Nanobody mutations at a helical site on Methanobrevibacter VapC

The target was VapC, a tRNA(fMet)-specific endonuclease from Methanobrevibacter. The site was a mostly helical surface where hydrophobic and aromatic side chains lay among charged ones.

Target sequence: MSKPYFLDTSFIIAYAIATDNHHIKTEHLEDIILNNPCHINNGILNECITVSYNKTKSLKISQEVYYIIIDNFKILNEYNIVNYNAKTMDLFNKHNGKLSFTDSGIITTMKENNIFDLLTFDTQFKKENSINVIDK

Starting nanobody (VHH): QVQLVESGGGLVQPGGSLRLSCAASGSTSPPTSTGWYRQAPGEQRESVASMTYNGQTDYADSVKGRFTISRDNAKNTVALQMNSLKPEDTAVYYCHALGRHRLRILEYWGQGTQVTVSS

All structures and binding outcomes described here were computed, and none was measured. Each variant was compared with the baseline, meaning the best design up to that point. Mutations always refer to the nanobody, and numbering runs sequentially along each chain rather than following an antibody scheme.

1. Arg100→Asn changed a CDR3 residue that formed a salt bridge with target Glu64 and lay against target Ile68. Predicted affinity increased, and this variant became the baseline. Asn100 kept the Ile68 contact and hydrogen-bonded to Glu64. Nanobody Thr32 now reached target Tyr67, Leu98 reached Glu64, and Arg102 gained a backbone hydrogen bond to target Tyr15, although Arg104 let go of target His23. The shorter side chain may have helped its neighbours settle against the helices.

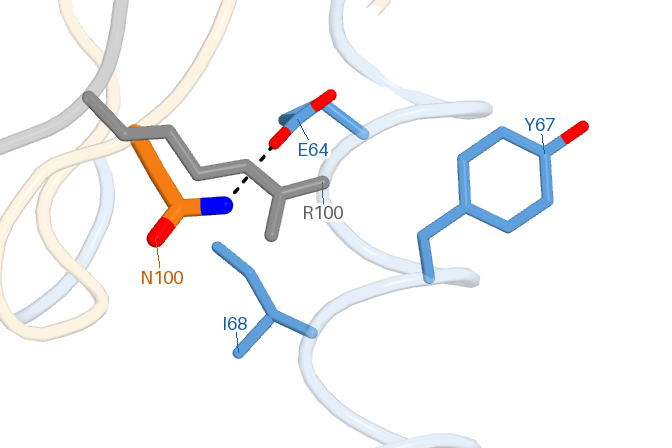
Arg100→Asn beside target Glu64, Tyr67 and Ile68, with the old side chain gray, the new one orange and target residues blue. Each close-up shows one of several predicted models, with close polar atoms joined by dashes; some don't hold up in repeat predictions, and the text doesn't count them.

2. Leu98→Asn + Ile105→Trp replaced two aliphatic CDR3 residues. Leu98 had rested on target Lys60, Ile61 and Glu64, while Ile105 touched target Ala16, Glu64 and Ile68 and shared a backbone hydrogen bond with Ala16. Predicted affinity was far lower. No reliable binding arrangement emerged, so the cause is uncertain: asparagine may have removed useful nonpolar surface, tryptophan may have been too bulky, or both.

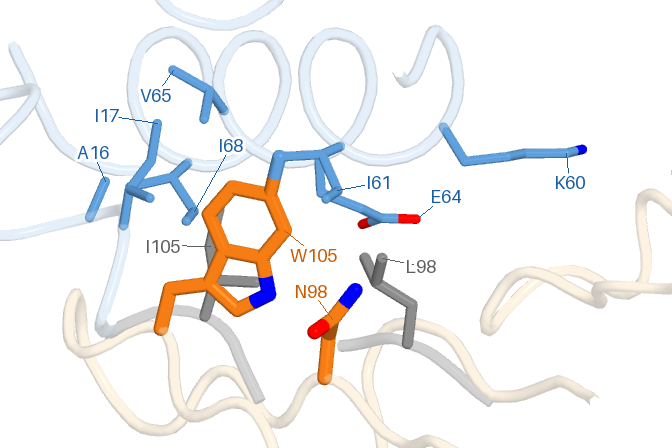
Leu98→Asn + Ile105→Trp with target Ala16, Lys60, Ile61, Glu64 and Ile68.

3. Thr52→Asn + Tyr53→Arg altered CDR2, where Thr52 only grazed target Gln63 and Tyr53 had no consistent partner. The pair came out ahead in the prediction and was carried forward. Arg53 lay against target Tyr67 and formed a salt bridge with target Asp71, while Asn52 just brushed Gln63 and Tyr67. Arginine suits an aromatic ring next to an acid, which may explain the gain, but the two mutations were not tested separately.

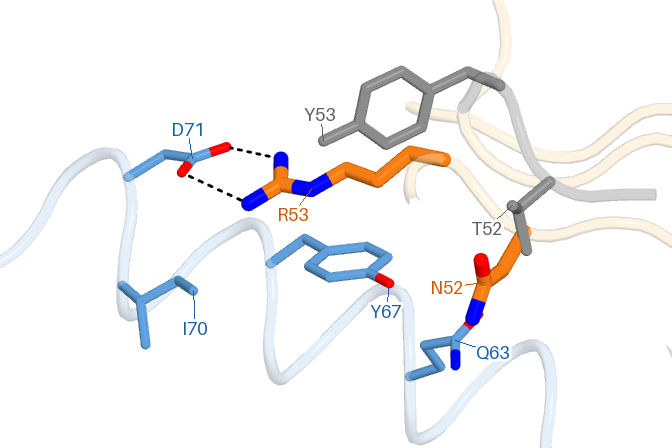
Thr52→Asn + Tyr53→Arg near target Gln63, Tyr67, Ile70 and Asp71.

4. Arg53→Phe + Arg102→Ile + Arg104→Lys exchanged three arginines. Arg53 had engaged target Tyr67 and Asp71. In CDR3, Arg102 and Arg104 both contacted target Tyr15 and paired with target Glu30, with Arg102 also touching Leu34 and Arg104 hydrogen-bonding to Thr26. Predicted affinity decreased sharply. Phe53 had no lasting contact, Ile102 kept its packing and backbone bond without the salt bridge, and Lys104 still paired with Glu30 but lost the hydrogen bonds to Tyr15 and Thr26. Together, these polar losses probably account for the drop.

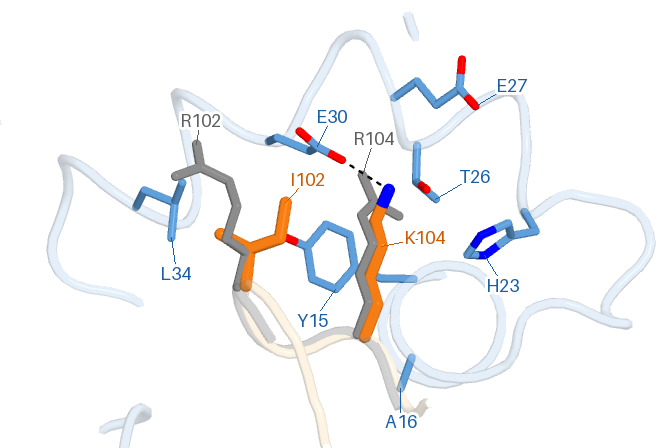
Arg102→Ile + Arg104→Lys among target Tyr15, His23, Thr26, Glu30 and Leu34.

5. Asn52→Trp + Gly99→Lys + Leu103→Asp spanned CDR2 and CDR3. Asn52 had skimmed target Gln63 and Tyr67, Gly99 scarcely met target Glu64, and Leu103 sat among target Tyr15, Leu34, Ile68, Asn72 and Phe73. The variant came out far behind in the prediction. It could not be placed on the target with confidence. A carboxylate facing that largely hydrophobic patch is a plausible cause, though the added bulk at 52 and 99 could also have mattered.

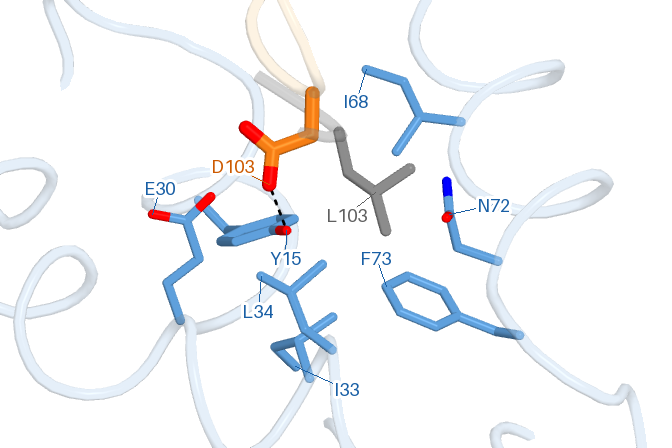
Leu103→Asp with target Tyr15, Ile33, Leu34, Ile68, Asn72 and Phe73.

6. Thr32→Ala + Asn100→Ser shortened two residues that hydrogen-bonded to target Glu64. Thr32, in CDR1, also leaned on Glu64 and target Tyr67, and Asn100 on target Ile68. The combination was predicted to destabilize the complex. Ala32 still touched Glu64 but lost the hydrogen bond and Tyr67, while Ser100 kept its bond but no longer reached Ile68. A new salt bridge from nanobody Arg53 to Glu64 apparently did not compensate.

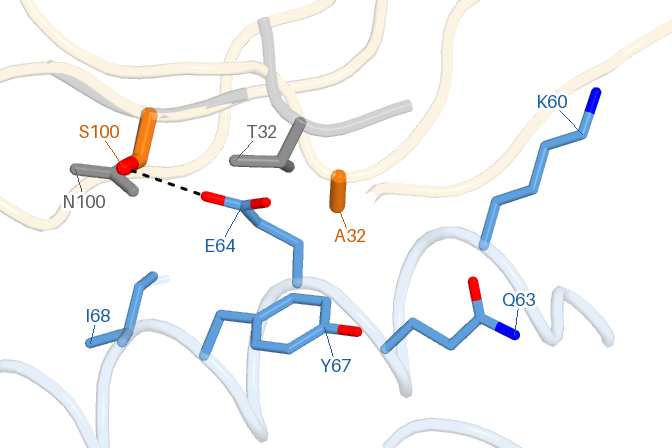
Thr32→Ala + Asn100→Ser beside target Glu64, Tyr67 and Ile68.

7. Leu103→Met put a longer, flexible side chain where leucine had met target Tyr15, Leu34, Ile68, Asn72 and Phe73. Predicted affinity was essentially unchanged, and the baseline kept leucine. Met103 retained those partners and added target Ile33. Nanobody Asn100 gained a backbone hydrogen bond to target Glu64, while Arg102 lost its packing against target Glu30. The patch seemed to accept either hydrophobic residue about equally.

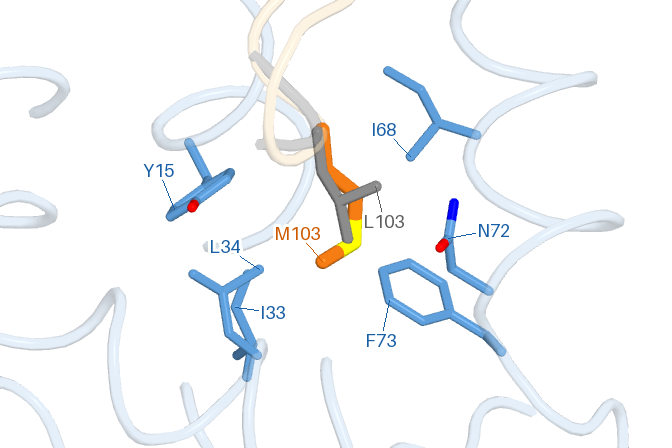
Leu103→Met among target Tyr15, Ile33, Leu34, Ile68, Asn72 and Phe73.

8. Asn54→Asp introduced a negative charge at a CDR2 position that made only glancing contact with target Tyr67. The variant came out about level in the prediction and was not retained. Asp54 touched the ring just as lightly, suggesting that the position was too peripheral for this swap to matter.

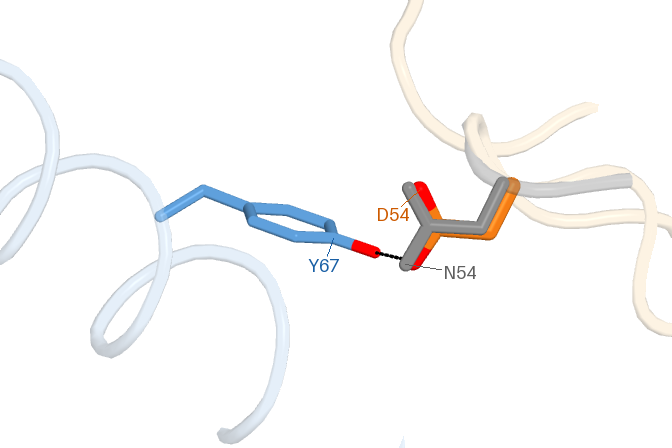
Asn54→Asp next to target Tyr67.

9. Thr32→Leu replaced the CDR1 threonine that hydrogen-bonded to target Glu64 and fitted against both Glu64 and Tyr67. Predicted affinity was lower. Leu32 made no persistent target contact, and nanobody Leu98 lost its contact with Glu64. Taken with the alanine-containing variant, this suggests that the position needed threonine's compact shape and hydroxyl more than extra hydrophobic surface.

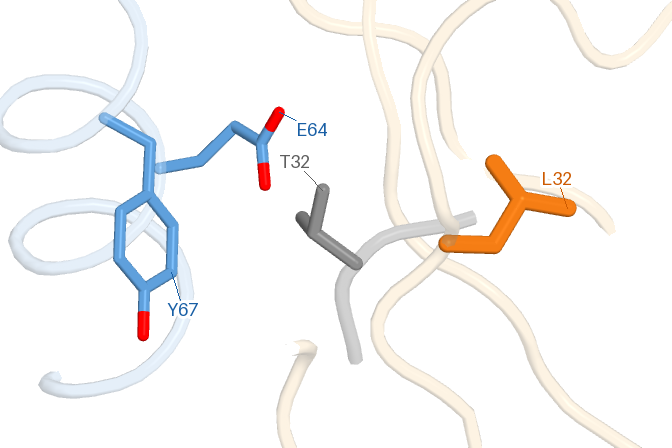
Thr32→Leu with target Glu64 and Tyr67.

10. Arg53→Ile + Arg104→Tyr exchanged two charged residues for neutral ones. Arg53 had contacted target Tyr67 and Asp71, and Arg104 had engaged target Tyr15, Thr26 and Glu30. A large decrease in predicted affinity followed. The modelled complex was too uncertain to read contacts from, but neither replacement can form a salt bridge, so losing charge pairing at both ends of the site is a reasonable explanation.

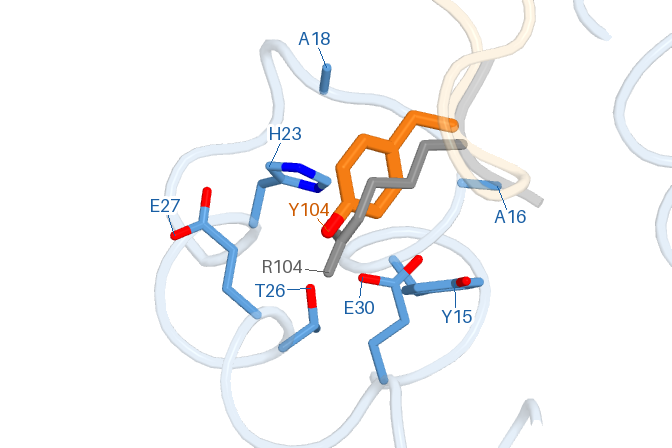
Arg104→Tyr near target Tyr15, His23, Thr26 and Glu30.

11. Ile105→Met changed the CDR3 residue that nestled against target Ala16, Glu64 and Ile68 and bonded to the Ala16 backbone. This variant came out behind in the prediction. Met105 preserved the backbone bond and the Glu64 contact, but traded packing against Ala16 and Ile68 for target Ile61. Nanobody Asn54 also gained a hydrogen bond to target Tyr67. Branched isoleucine probably filled the space between Ala16 and Ile68 better than a linear chain did.

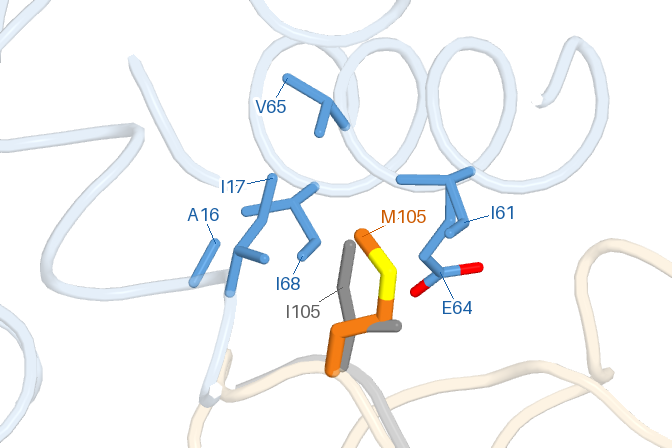
Ile105→Met among target Ala16, Ile61, Glu64 and Ile68.

12. Ser29→Phe + Ser33→Thr + Leu103→Met combined two CDR1 mutations with one in CDR3. Ser29 had no regular partner, Ser33 lightly touched target Lys60, and Leu103 occupied the patch around target Tyr15 and Phe73. The set was predicted to stabilize the complex, and all three entered the baseline. Thr33 pressed against Lys60 and hydrogen-bonded to target Gln63, Met103 exchanged target Leu34 for Ile33, and Phe29 remained without a steady contact. New hydrogen bonds linked nanobody Ser47 to Lys60, Asn52 to Gln63, and the Asn100 backbone to target Glu64. Since Met103 alone had been neutral, the CDR1 changes probably contributed. The contacts point toward Thr33, but no variant isolated it.

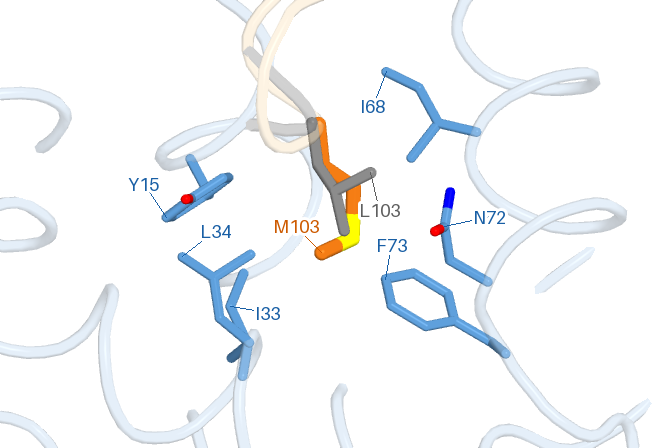
Leu103→Met beside target Tyr15, Ile33, Leu34, Ile68, Asn72 and Phe73.

13. Thr33→Glu + Gly99→His + Arg104→Met involved CDR1 and CDR3. Thr33 had contacted target Lys60 and Gln63, Gly99 grazed target Glu64, and Arg104 now lay against target Tyr15 and His23 while pairing with Glu30. Predicted affinity decreased. Glu33 and Met104 kept their packing but lost the Gln63 hydrogen bond and the Glu30 salt bridge, respectively, and His99 found no stable partner. Nanobody Thr32 also lost its packing, and Asn52 its bond to Gln63. These losses seemingly outweighed new nonpolar contacts with target Leu34 and Val65.

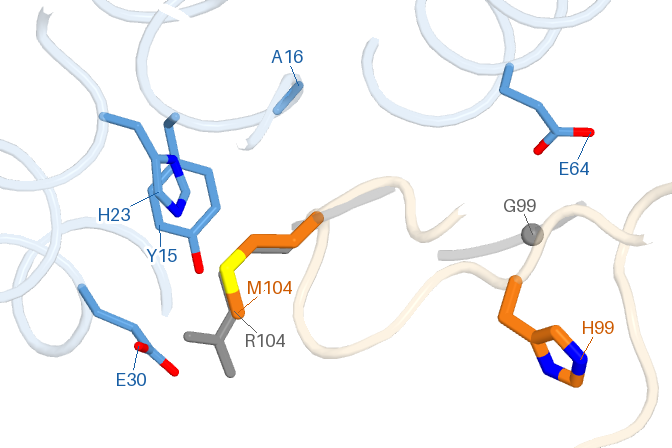
Gly99→His + Arg104→Met with target Tyr15, His23, Glu30 and Glu64.

14. Ser50→Met + Arg53→Asn + Leu98→Arg altered CDR2 and CDR3. Ser50 had hardly reached target Lys60, Arg53 engaged target Tyr67 and Asp71, and Leu98 rested on target Lys60 and Ile61. The mutations were predicted to destabilize the complex severely. No dependable binding geometry was found. Arginine next to Lys60 could have caused repulsion, and Asn53 could not replace the salt bridge, but the share of each mutation is unknown.

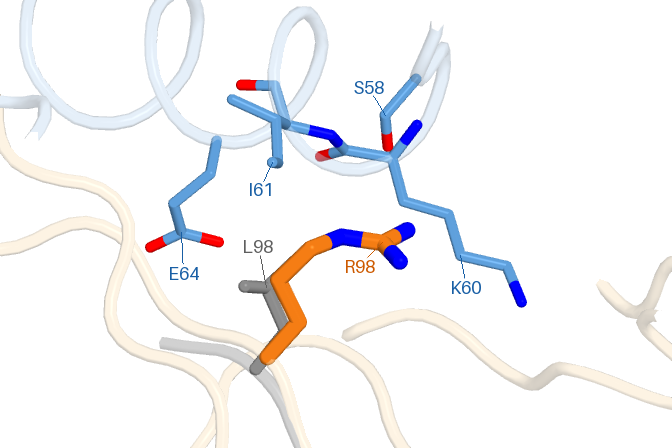
Leu98→Arg, overlaid on the earlier design's pose, with target Ser58, Lys60, Ile61 and Glu64.

15. Asn52→Thr + Met103→Tyr + Arg104→Gly restored one original CDR2 residue and changed two CDR3 neighbours. Asn52 had hydrogen-bonded to target Gln63 and Tyr67, Met103 sat among target Tyr15, Ile33, Ile68, Asn72 and Phe73, and Arg104 contacted target Tyr15, His23 and Glu30. Predicted affinity was much lower. With no trustworthy placement, contacts could not explain the result. Tyrosine may have crowded the patch, while glycine removed a charged side chain and may have loosened the loop.

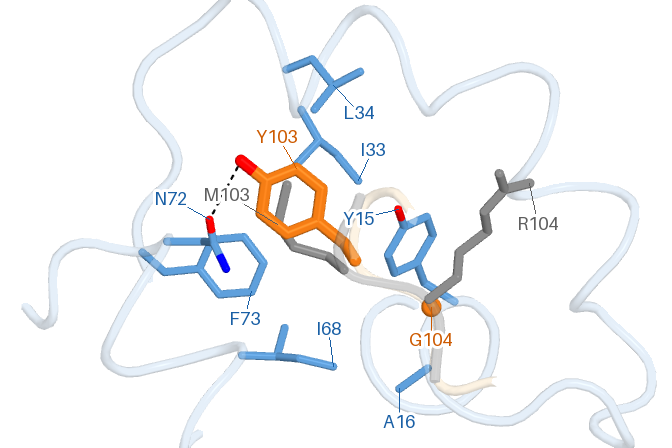
Met103→Tyr + Arg104→Gly near target Tyr15, Ile33, Ile68, Asn72 and Phe73.

The best design overall was variant 12, which carried Ser29→Phe + Ser33→Thr + Thr52→Asn + Tyr53→Arg + Arg100→Asn + Leu103→Met. Its predicted affinity was far higher than that of the starting nanobody, and its interface was modelled with confidence.

Final sequence: QVQLVESGGGLVQPGGSLRLSCAASGSTFPPTTTGWYRQAPGEQRESVASMNRNGQTDYADSVKGRFTISRDNAKNTVALQMNSLKPEDTAVYYCHALGNHRMRILEYWGQGTQVTVSS

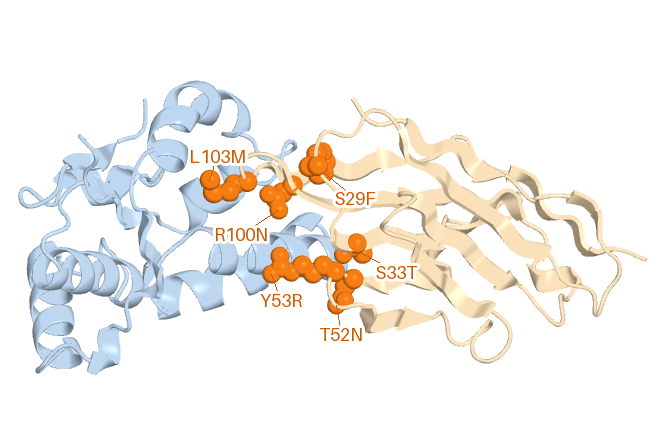
The whole final complex, with the target pale blue, the nanobody pale orange and side chains that differ from the start as orange spheres.

For this target, the predictions favored a hydrophobic CDR3 core flanked by positive charges. In the core, nanobody position 103 accepted leucine or methionine against target Tyr15, Ile68 and Phe73. Position 105 did best with isoleucine between target Ala16 and Ile68, and Leu98 covered target Lys60 and Ile61. On the flanks, nanobody Arg102 and Arg104 paired with target Glu30, and Arg53 with target Asp71.

Along the target helix from Lys60 to Ile68, the predictions favored compact polar side chains: nanobody Thr32 and Asn100 for target Glu64, and nanobody Thr33 and Asn52 for target Gln63. Framework Tyr37 and Ser47 added hydrogen bonds to Lys60.

The clearest things to avoid were leucine at 32 and methionine at 105, each of which lowered predicted affinity on its own. The predictions also disfavored replacing the flanking arginines, putting a polar or charged residue at 98, aspartate or tyrosine at 103, or tryptophan at 105, although that evidence came only from combined mutations.